Student: The target is the DNA-directed RNA polymerase subunit alpha C-terminal domain-containing protein from Paracoccus: MTGPQDPAASPPQTDDQTAPVRADGGRIRSDAMAQAMQQFVQAGAYHRVAVKHLVLSARAREGLIRLGVENLQQLVDASDADLAREHLLDADSIAEIRAEQRRILPV

The starting antibody Fv, numbered sequentially along each chain, is: VH: EVQLVESGGSVVQPGRALRLSCAASGITFSGARMYWVRQAPGKGLEWLGVILPNLNITYYADSVKGRFTISRDNSKNTLYLQMNSLRIEDTAVYYCAKYLFLSIRRNKYMLVWGQGTTVTVSS VL: QSVLTQPRSVSGSPGQSVTISCTGTSSAVGGFDSVSWYQQHPGKAPKFMIYDVSKRASGVPDRFSGSKSGNTASLIISGLQAEDEADYYCSSDGPYFRLVFGGGTQLTVL

This is the structural model for those sequences.
């Protein structure tokens, strides 16, 4: 499911270690979410690209959630100063976020 | 409080070029998502394009892609629309608009419009 | 440009309520999600009235309200006043940060 619902960040198992289709319900949902995200990115529907599905560290993702930045369109509209209002988002986290943003948006 | 002022509209012949400007006043201009929109006489609003904050990424309507270019100069608080190969159907009032994000946590925003500048393309 | 369909015109008497509809043809990937409404008096720039379907912009009277059901958004104007006579446009976010407008509705207050 979400990375936090596997709070076993220390646990020996990861989400990709899950059993087949049923036990890997996150996998089926993950595959469907990956397909949906890819469709949204390819179509430029950035307001439907959820922040939780970006390739980000847990710290960066949590910081964006606390700010209420839920999708890529909102992230583009937020300045670095806006992001920095959340103390979880230090300079390294913001740089990580902008690198992931740049990876997805056409240059 | 926030005001956008377009300028540069004039009467030009088909095939010519024209550059429009949009200056912010009453507030410090900062990199923000900005639009150009036009309205032909007696017609509705037509979105022309957008420039994104901080990255100067632009997107255009099919009707103007390849002919129009959006740019900005943050040091001058000015947005530009370079219009090349003008056609009679480009005759319109041209507006700039600024997306103003008022509260990130509450997803509260405002779209501020300029008063428009008139471009007439006629032979 | 994408299609947002509005009636050409609506009319109402002072004190009545009117509804202006805006119907999108959204797809699963580029849907009819965030709707805004603009008021335009003759010779004037558009004025930002409603955003995010139902939120009023600052200074907009509470007799203006917005709602959405499926692919149809509505602007409801109650207690009509003569000054409400104007053109009204809806817009929706489209792909690549584009802003999609409806064709506009002329409101006449009789």
């Amino acid at each position: 499911m979400t990375g936090p619902q596997d709070p076993a960040a220390s646990p020996p198992q990861t989400d990709d270690q899950t059993a087949p289709v049923r036990a890997d319900g996150g996998r089926i949902r993950s595959d469907a979410m990956a397909q949906a995200m890819q469709q949204f990115v390819q179509a430029g529907a950035y307001h439907r690209v959820a922040v939780k599905h970006l390739v980000l560290s847990a710290r960066a993702r949590e910081g964006l959630i606390r700010l209420g930045v839920e999708n890529l369109q909102q992230l583009v509209d937020a300045s670095d100063a806006d992001l920095a209002r959340e103390h979880l988002l230090d300079a390294d986290s913001i740089a990580e976020i902008r690198a992931e943003q740049r990876r997805i948006l056409p240059v | 409080e926030v005001q956008l002022v377009e300028s540069g509209g004039s009467v030009v012949q088909p095939g010519r070029a024209l550059r429009l400007s949009c200056a912010a006043s009453g507030i410090t201009f900062s990199g923000a998502r900005m639009y150009w929109v036009r309205q032909a006489p007696g017609k509705g609003l037509e979105w022309l394009g957008v420039i994104l904050p901080n990255l100067n990424i632009t997107y255009y309507a099919d009707s103007v892609k390849g002919r129009f270019t959006i740019s900005r100069d943050n040091s001058k608080n000015t947005l530009y629309l370079q219009m090349n190969s003008l056609r009679i159907e480009d005759t319109a009032v041209y507006y700039c608009a600024k997306y103003l994000f008022l509260s990130i946590r509450r997803n509260k925003y405002m779209l501020v419009w300029g008063q428009g500048t008139t471009v007439t393309v006629s032979s | 440009q994408s299609v947002l369909t509005q009636p050409r015109s609506v009319s109402g008497s002072p004190g009545q309520s009117v509804t202006i509809s805006c119907t999108g043809t959204s797809s699963a990937v580029g849907g009819f999600d965030s709707v805004s409404w603009y008021q335009q008096h003759p010779g004037k720039a558009p004025k930002f009235m409603i955003y995010d379907v139902s939120k009023r912009a600052s200074g907009v009277p509470d007799r203006f309200s917005g709602s959405k059901s499926g692919n149809t958004a509505s602007l409801i104007i109650s207690g009509l006043q003569a000054e409400d006579e104007a053109d009204y446009y809806c817009s929706s976010d489209g792909p690549y940060f584009r802003l999609v407008f409806g064709g506009g509705t002329q409101l006449t207050v009789l």

Tutor: All structures and binding effects here are computed, not measured, and may be mistaken.

Student: What happens with VH p.Asn107Thr plus VL p.Pro95Trp and p.Tyr96Gly?

Tutor: Predicted affinity falls. In CDR-L3, Trp95 adds contact along target Ala43 to His47, but Gly96 gives up the tyrosine's packing and its hydrogen bond to the target Gln42 backbone. VH Thr107 loses a faint contact with target Gln74. Removing the ring may cost more than tryptophan adds, though the mutations are not separated.

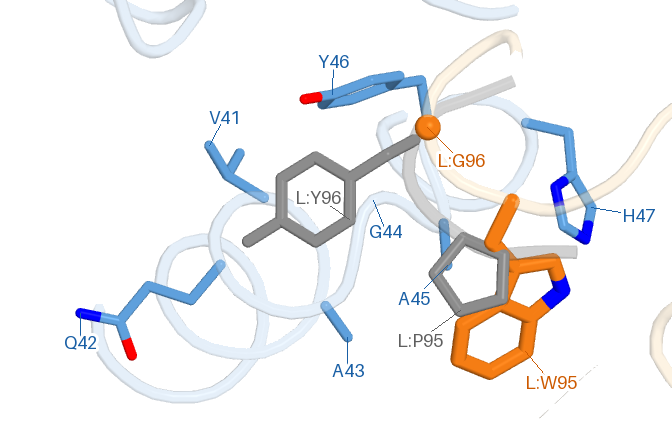
VL p.Tyr96Gly and p.Pro95Trp beside target Val41 to His47, with old side chains gray, new ones orange and target residues blue. These views use one predicted model apiece and draw its polar contacts as dashes; the discussion ignores those that don't recur across predictions.

Student: What about VL p.Val29Ile and p.Gly31Asp, in CDR-L1?

Tutor: The predicted effect is neutral. The binder shifts, Ile29 loses valine's contact with target Phe40 and Ala43, and Asp31 finds no partner. VL Asp33 releases target His47 while VL Phe32 settles against target His47 and Arg48, perhaps compensating.

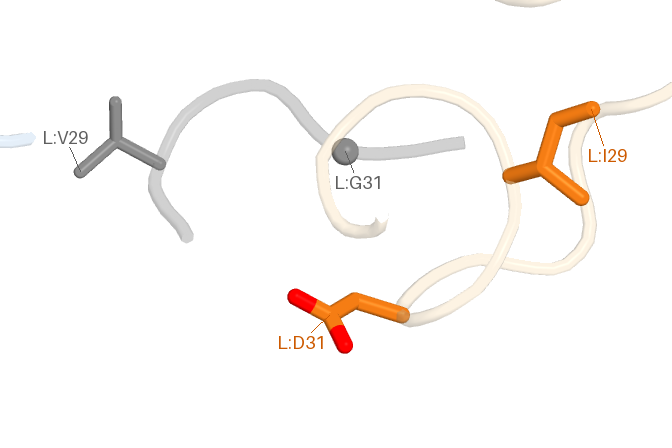
VL p.Val29Ile and p.Gly31Asp, with the old binder overlaid on the new pose.

Student: And VH p.Ala32Gly by itself?

Tutor: That gives a predicted gain. Ala32 in CDR-H1 has no stable target contact, whereas Gly32 forms a backbone-to-backbone hydrogen bond with target Asp77. Neighbouring VH Arg33 adds a backbone bond and packing there too. Losing the methyl group probably lets the loop fit closer. This becomes the parent sequence.

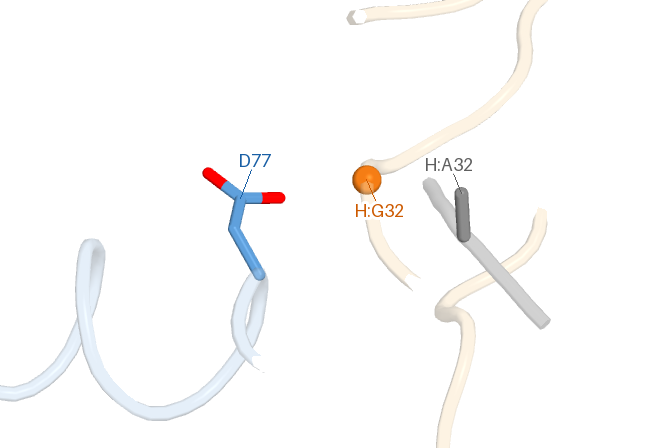
VH p.Ala32Gly near target Asp77, with the old binder overlaid on the new pose.

Student: How do VH p.Leu52Phe and p.Asn56His fare with VL p.Asp33Ser?

Tutor: The predicted effect is negative. VL Ser33 loses aspartate's salt bridge to target Arg48 and its hydrogen bond to target His47. In CDR-H2, Phe52 still meets target Val76 and His56 only grazes target Val107, but the pose shifts and VH Pro53 leaves Val76. Either the lost polar contacts or the bulkier ring could be responsible.

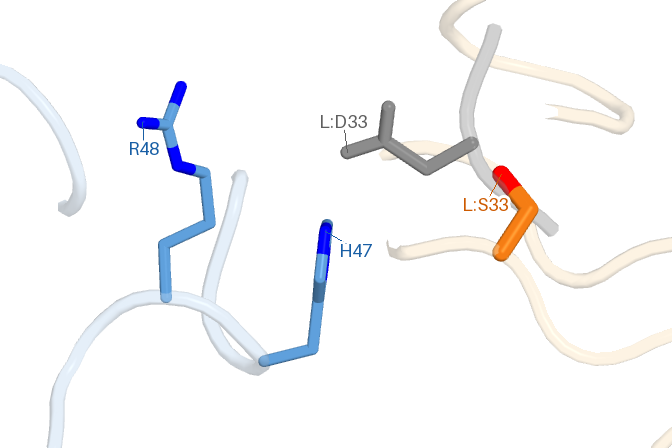
VL p.Asp33Ser beside target His47 and Arg48.

Student: What does VH p.Gly32Ser do?

Tutor: It brings a predicted loss. The backbone bonds from VH positions 32 and 33 to target Asp77 disappear. Serine thus resembles the original alanine, suggesting that even a small side chain hinders this approach. Glycine stays.

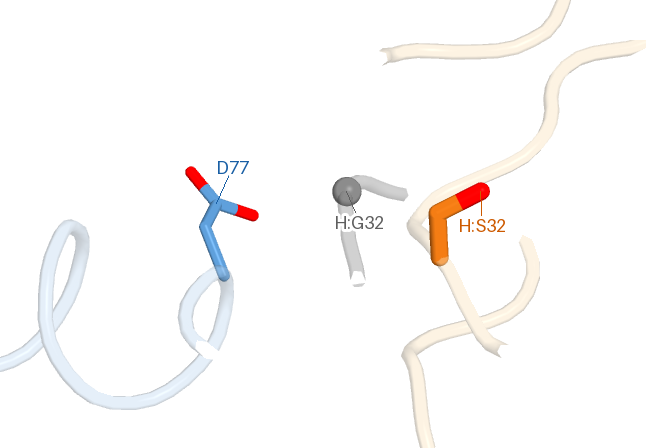
VH p.Gly32Ser near target Asp77.

Student: Suppose we combine VH p.Phe101Leu and VL p.Tyr96Lys?

Tutor: Predicted affinity rises, and both enter the parent sequence. VH Leu101 in CDR-H3 rests against target Asp77, as phenylalanine does. The pose shifts, and VL position 96 trades its hydrogen bonds at target Gln42 and Gly44 for a backbone bond to target Tyr46, packing against Pro106 and a bond to the Val107 backbone. A long, flexible amine plausibly suits that chain end, but neither mutation can take sole credit.

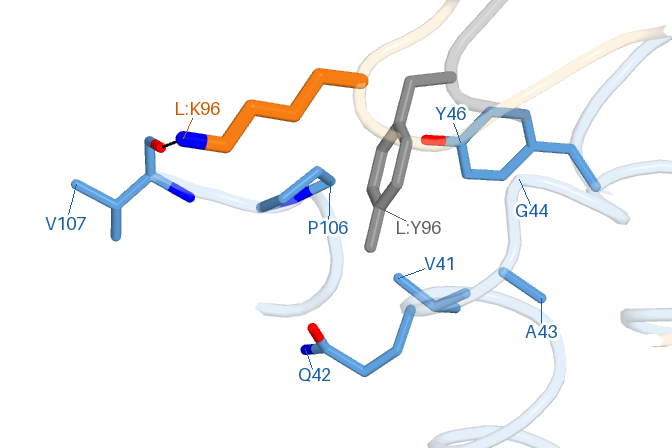
VL p.Tyr96Lys with target Gln42, Gly44, Tyr46, Pro106 and Val107.

Student: What follows from VH p.Tyr59Ser and p.Arg105Ser?

Tutor: A predicted loss follows. In the parent sequence, VH Tyr59 lies against target Pro106 and hydrogen-bonds to its backbone, while VH Arg105 bonds to the target Arg66 backbone. The serines keep none of this, presumably because they lack the reach.

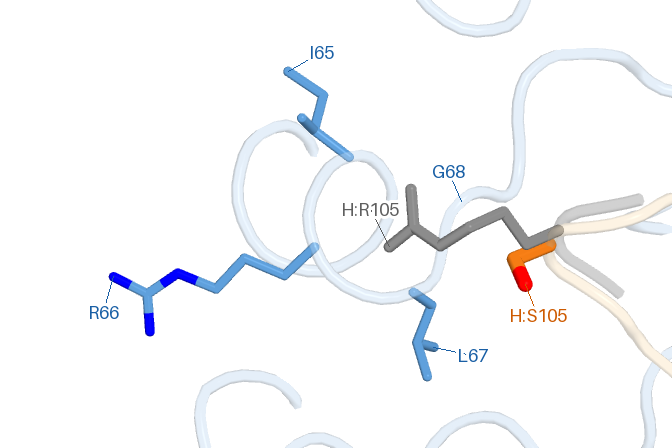
VH p.Arg105Ser beside target Ile65 to Gly68.

Student: How about VH p.Leu52Asn and p.Pro53Arg with VL p.Asp93Trp?

Tutor: Predicted affinity falls sharply. VH Leu52 and Pro53 cover target Val76, but Asn52 hardly reaches it and Arg53 has no stable contact. VH Gly32 and Arg33 also lose their backbone bonds to target Asp77. VL Trp93, like the aspartate, only skims the target. Polar replacements probably suit the hydrophobic valine poorly, although the tryptophan may contribute.

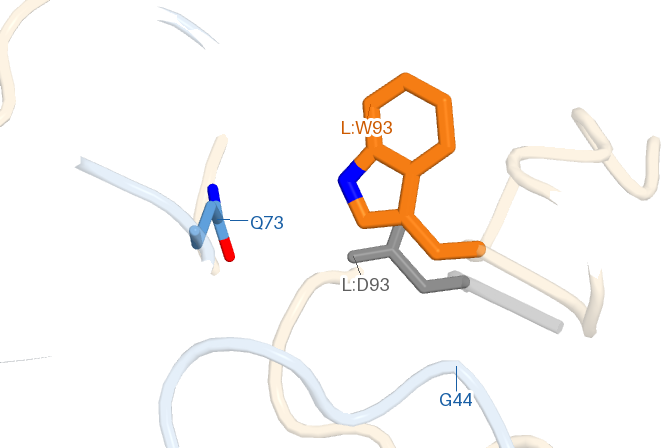
VL p.Asp93Trp near target Gly44 and Gln73.

Student: What is the effect of VH p.Phe29Leu alone?

Tutor: Predicted affinity holds about level. Neither side chain at this CDR-H1 position makes lasting contact with the target, and the contacts gained and lost elsewhere seem to balance. The parent sequence keeps phenylalanine.

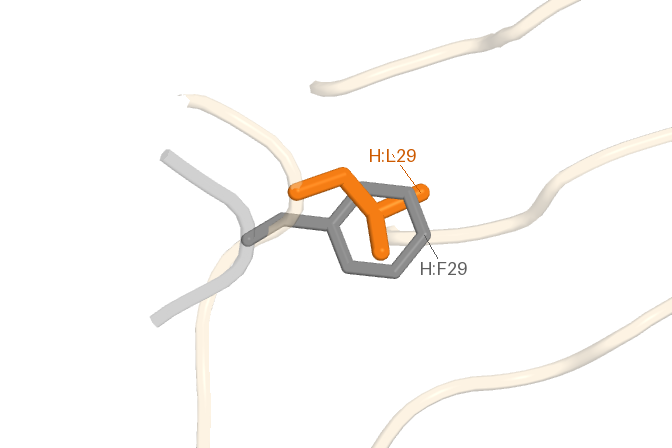
VH p.Phe29Leu, with no target residue close enough to draw.

Student: And VH p.Leu101Asn?

Tutor: There is no clear predicted change. Leucine's packing against target Asp77 dwindles to a light touch with asparagine, so that contact appears to matter little. Leucine remains.

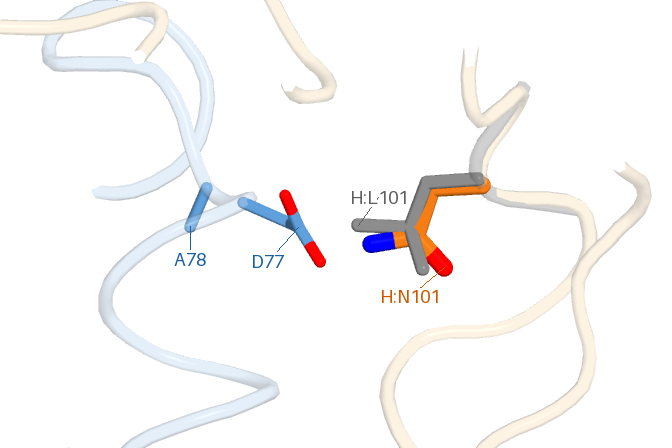
VH p.Leu101Asn beside target Asp77 and Ala78.

Student: What about VH p.Arg105Leu and p.Asn107Leu with VL p.Lys96Tyr?

Tutor: Together their predicted effect is negative. VH Leu105 cannot make arginine's bond to the target Arg66 backbone. VH Leu107 swaps asparagine's contacts with target Gln73 and Gln74 for Leu67 and Val69, and VL Tyr96 returns to target Ala43 and Gly44. In the shifted pose, VH Asn54 loses its hold on target Ala78 to Asp80. The new hydrophobic contacts apparently fail to offset the lost hydrogen bonds.

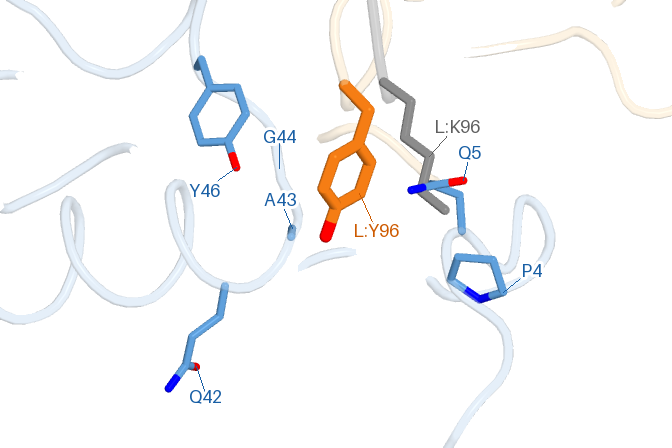
VL p.Lys96Tyr near target Gln42 to Gly44 and Tyr46, with the old binder overlaid on the new pose.

Student: How do VH p.Pro53Glu and p.Tyr59Asp turn out?

Tutor: Predicted affinity falls. Neither acid finds a stable partner, so proline's contact with target Val76 and Asp77 goes, along with tyrosine's grip on target Pro106, and the binder shifts. VH Glu53 may be repelled by target Asp77, while VH Asp59 has no ring to lay against Pro106.

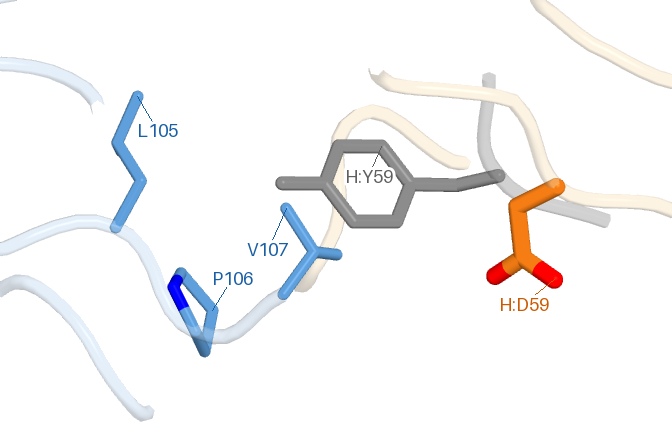
VH p.Tyr59Asp near target Leu105, Pro106 and Val107.

Student: Does VH p.Ser30Val make a difference?

Tutor: The predicted effect is essentially nil. Serine and valine alike only brush target Ser79, so the added hydrophobic surface probably has little to bury itself against.

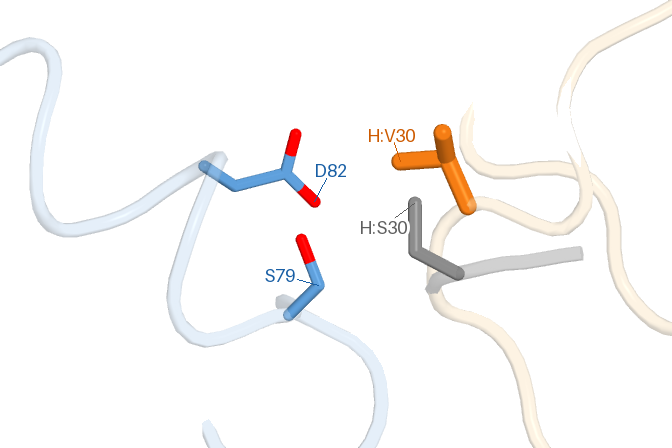
VH p.Ser30Val near target Ser79 and Asp82.

Student: What if VH p.Leu55Ser accompanies VL p.Val29Asn and p.Asp33Thr?

Tutor: Predicted affinity stays about the same. VH Ser55 loses leucine's packing against target Arg98 and Arg102, and VL Asn29 only skims target Phe40 and Ala43. VL Thr33 keeps the hydrogen bond to target His47 but not the Arg48 salt bridge, which therefore seems dispensable here. VL Phe97 gains contact with target Pro106, though that hardly explains why so many losses are tolerated.

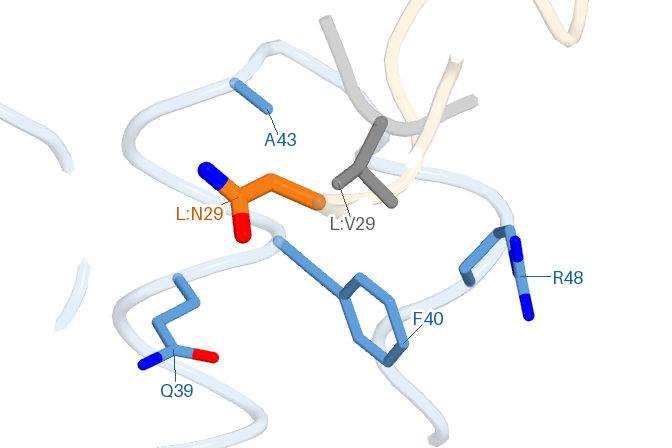
VL p.Val29Asn with target Gln39, Phe40, Ala43 and Arg48.

Student: And VH p.Leu52Ile with VL p.Val29Phe and p.Phe97Tyr?

Tutor: Again the predicted effect is neutral. VH Ile52 still covers target Val76, and VL Phe29 keeps target Phe40 while reaching Ala36 and Gln39. VL Tyr97 preserves the ring's contacts with target Tyr46, Val76 and Leu105 and adds a backbone bond to Tyr46, though VH Gly32 loses its bond to target Asp77. Similar chemistry seems to do a similar job, and the parent sequence stands.

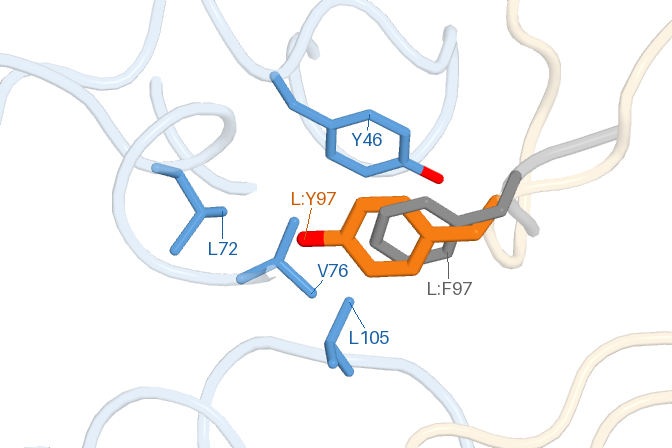
VL p.Phe97Tyr among target Tyr46, Leu72, Val76 and Leu105.

Student: What comes of VH p.Phe29Leu, p.Pro53Gly and p.Tyr99Leu together?

Tutor: The result is a predicted gain, and all three join the parent sequence. The contacts explain it poorly: VH Leu29 and Gly53 have no stable partner, Leu99 just grazes target Asp77 where tyrosine has no lasting contact, and the backbone bonds from VH Gly32 and Arg33 to Asp77 vanish. However, VH Leu55, Leu101 and Ile104 gain packing against target Gln101, Ala78 and Gly68, respectively, so smaller residues may let the loops resettle. Since p.Phe29Leu alone is neutral, the other mutations probably matter.

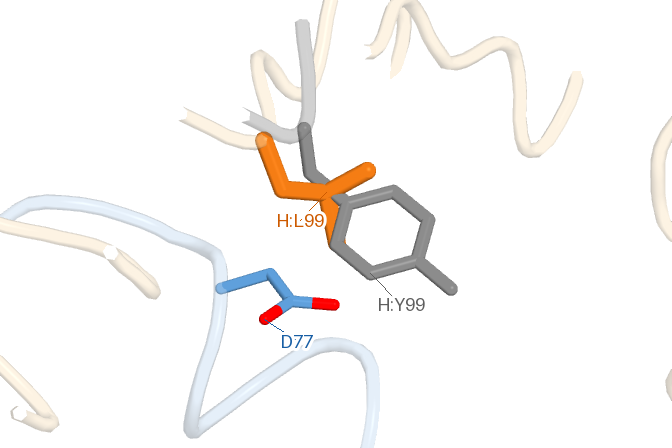
VH p.Tyr99Leu near target Asp77.

Student: How does VL p.Asp93Val fare with VL p.Lys96Tyr?

Tutor: Predicted affinity scarcely moves. VL Val93 meets target Tyr46, where aspartate only brushes Gly44 and Gln73. VL Tyr96 loses the bond to target Val107 but this time keeps lysine's contacts with Tyr46 and Pro106, suggesting that lysine is not essential. Neither mutation is kept.

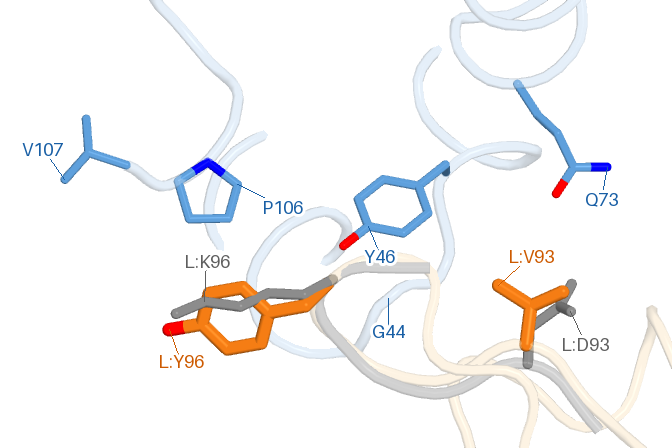
VL p.Lys96Tyr and p.Asp93Val with target Gly44, Tyr46, Gln73, Pro106 and Val107.

Student: Which design is best overall?

Tutor: The current parent sequence shows a large predicted gain over the start, with a confidently modelled interface. It carries VH p.Phe29Leu, p.Ala32Gly, p.Pro53Gly, p.Tyr99Leu and p.Phe101Leu, plus VL p.Tyr96Lys: VH: EVQLVESGGSVVQPGRALRLSCAASGITLSGGRMYWVRQAPGKGLEWLGVILGNLNITYYADSVKGRFTISRDNSKNTLYLQMNSLRIEDTAVYYCAKLLLLSIRRNKYMLVWGQGTTVTVSS VL: QSVLTQPRSVSGSPGQSVTISCTGTSSAVGGFDSVSWYQQHPGKAPKFMIYDVSKRASGVPDRFSGSKSGNTASLIISGLQAEDEADYYCSSDGPKFRLVFGGGTQLTVL

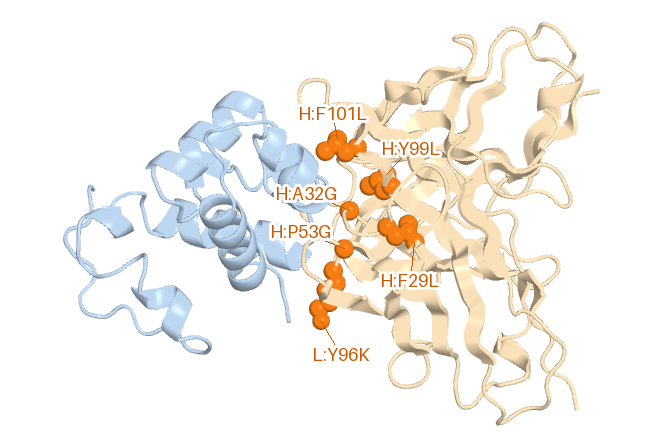
The final complex, with the target pale blue, the binder pale orange and side chains that differ from the start as orange spheres.

Student: So what does this target want from a binder?

Tutor: The predictions favor hydrophobic cover for target Val76, Tyr46 and Leu105, supplied by leucine or isoleucine at VH 52 and an aromatic ring at VL 97. Target Asp77 takes a salt bridge from VH Arg33 and a hydrogen bond from VH Tyr109, though neither position is varied. Nearby, glycine at VH 32 does better than alanine or serine, even though its backbone bond does not survive in the final design.

They also favor side chains that reach the target's backbone: VH Tyr59 at target Pro106, VH Arg105 at Arg66, and VH Asn54 at Val76 and Ala78. Lysine or tyrosine at VL 96 can span target Tyr46 and Pro106, and aspartate or threonine at VL 33 can bond to target His47. VH 30, VH 101 and VL 29 look tolerant.

They argue against a charge at VH 53, asparagine at VH 52, short side chains at VH 59, replacing VH Arg105, and glycine at VL 96. Each of those appears only alongside other mutations, so these warnings remain inferences.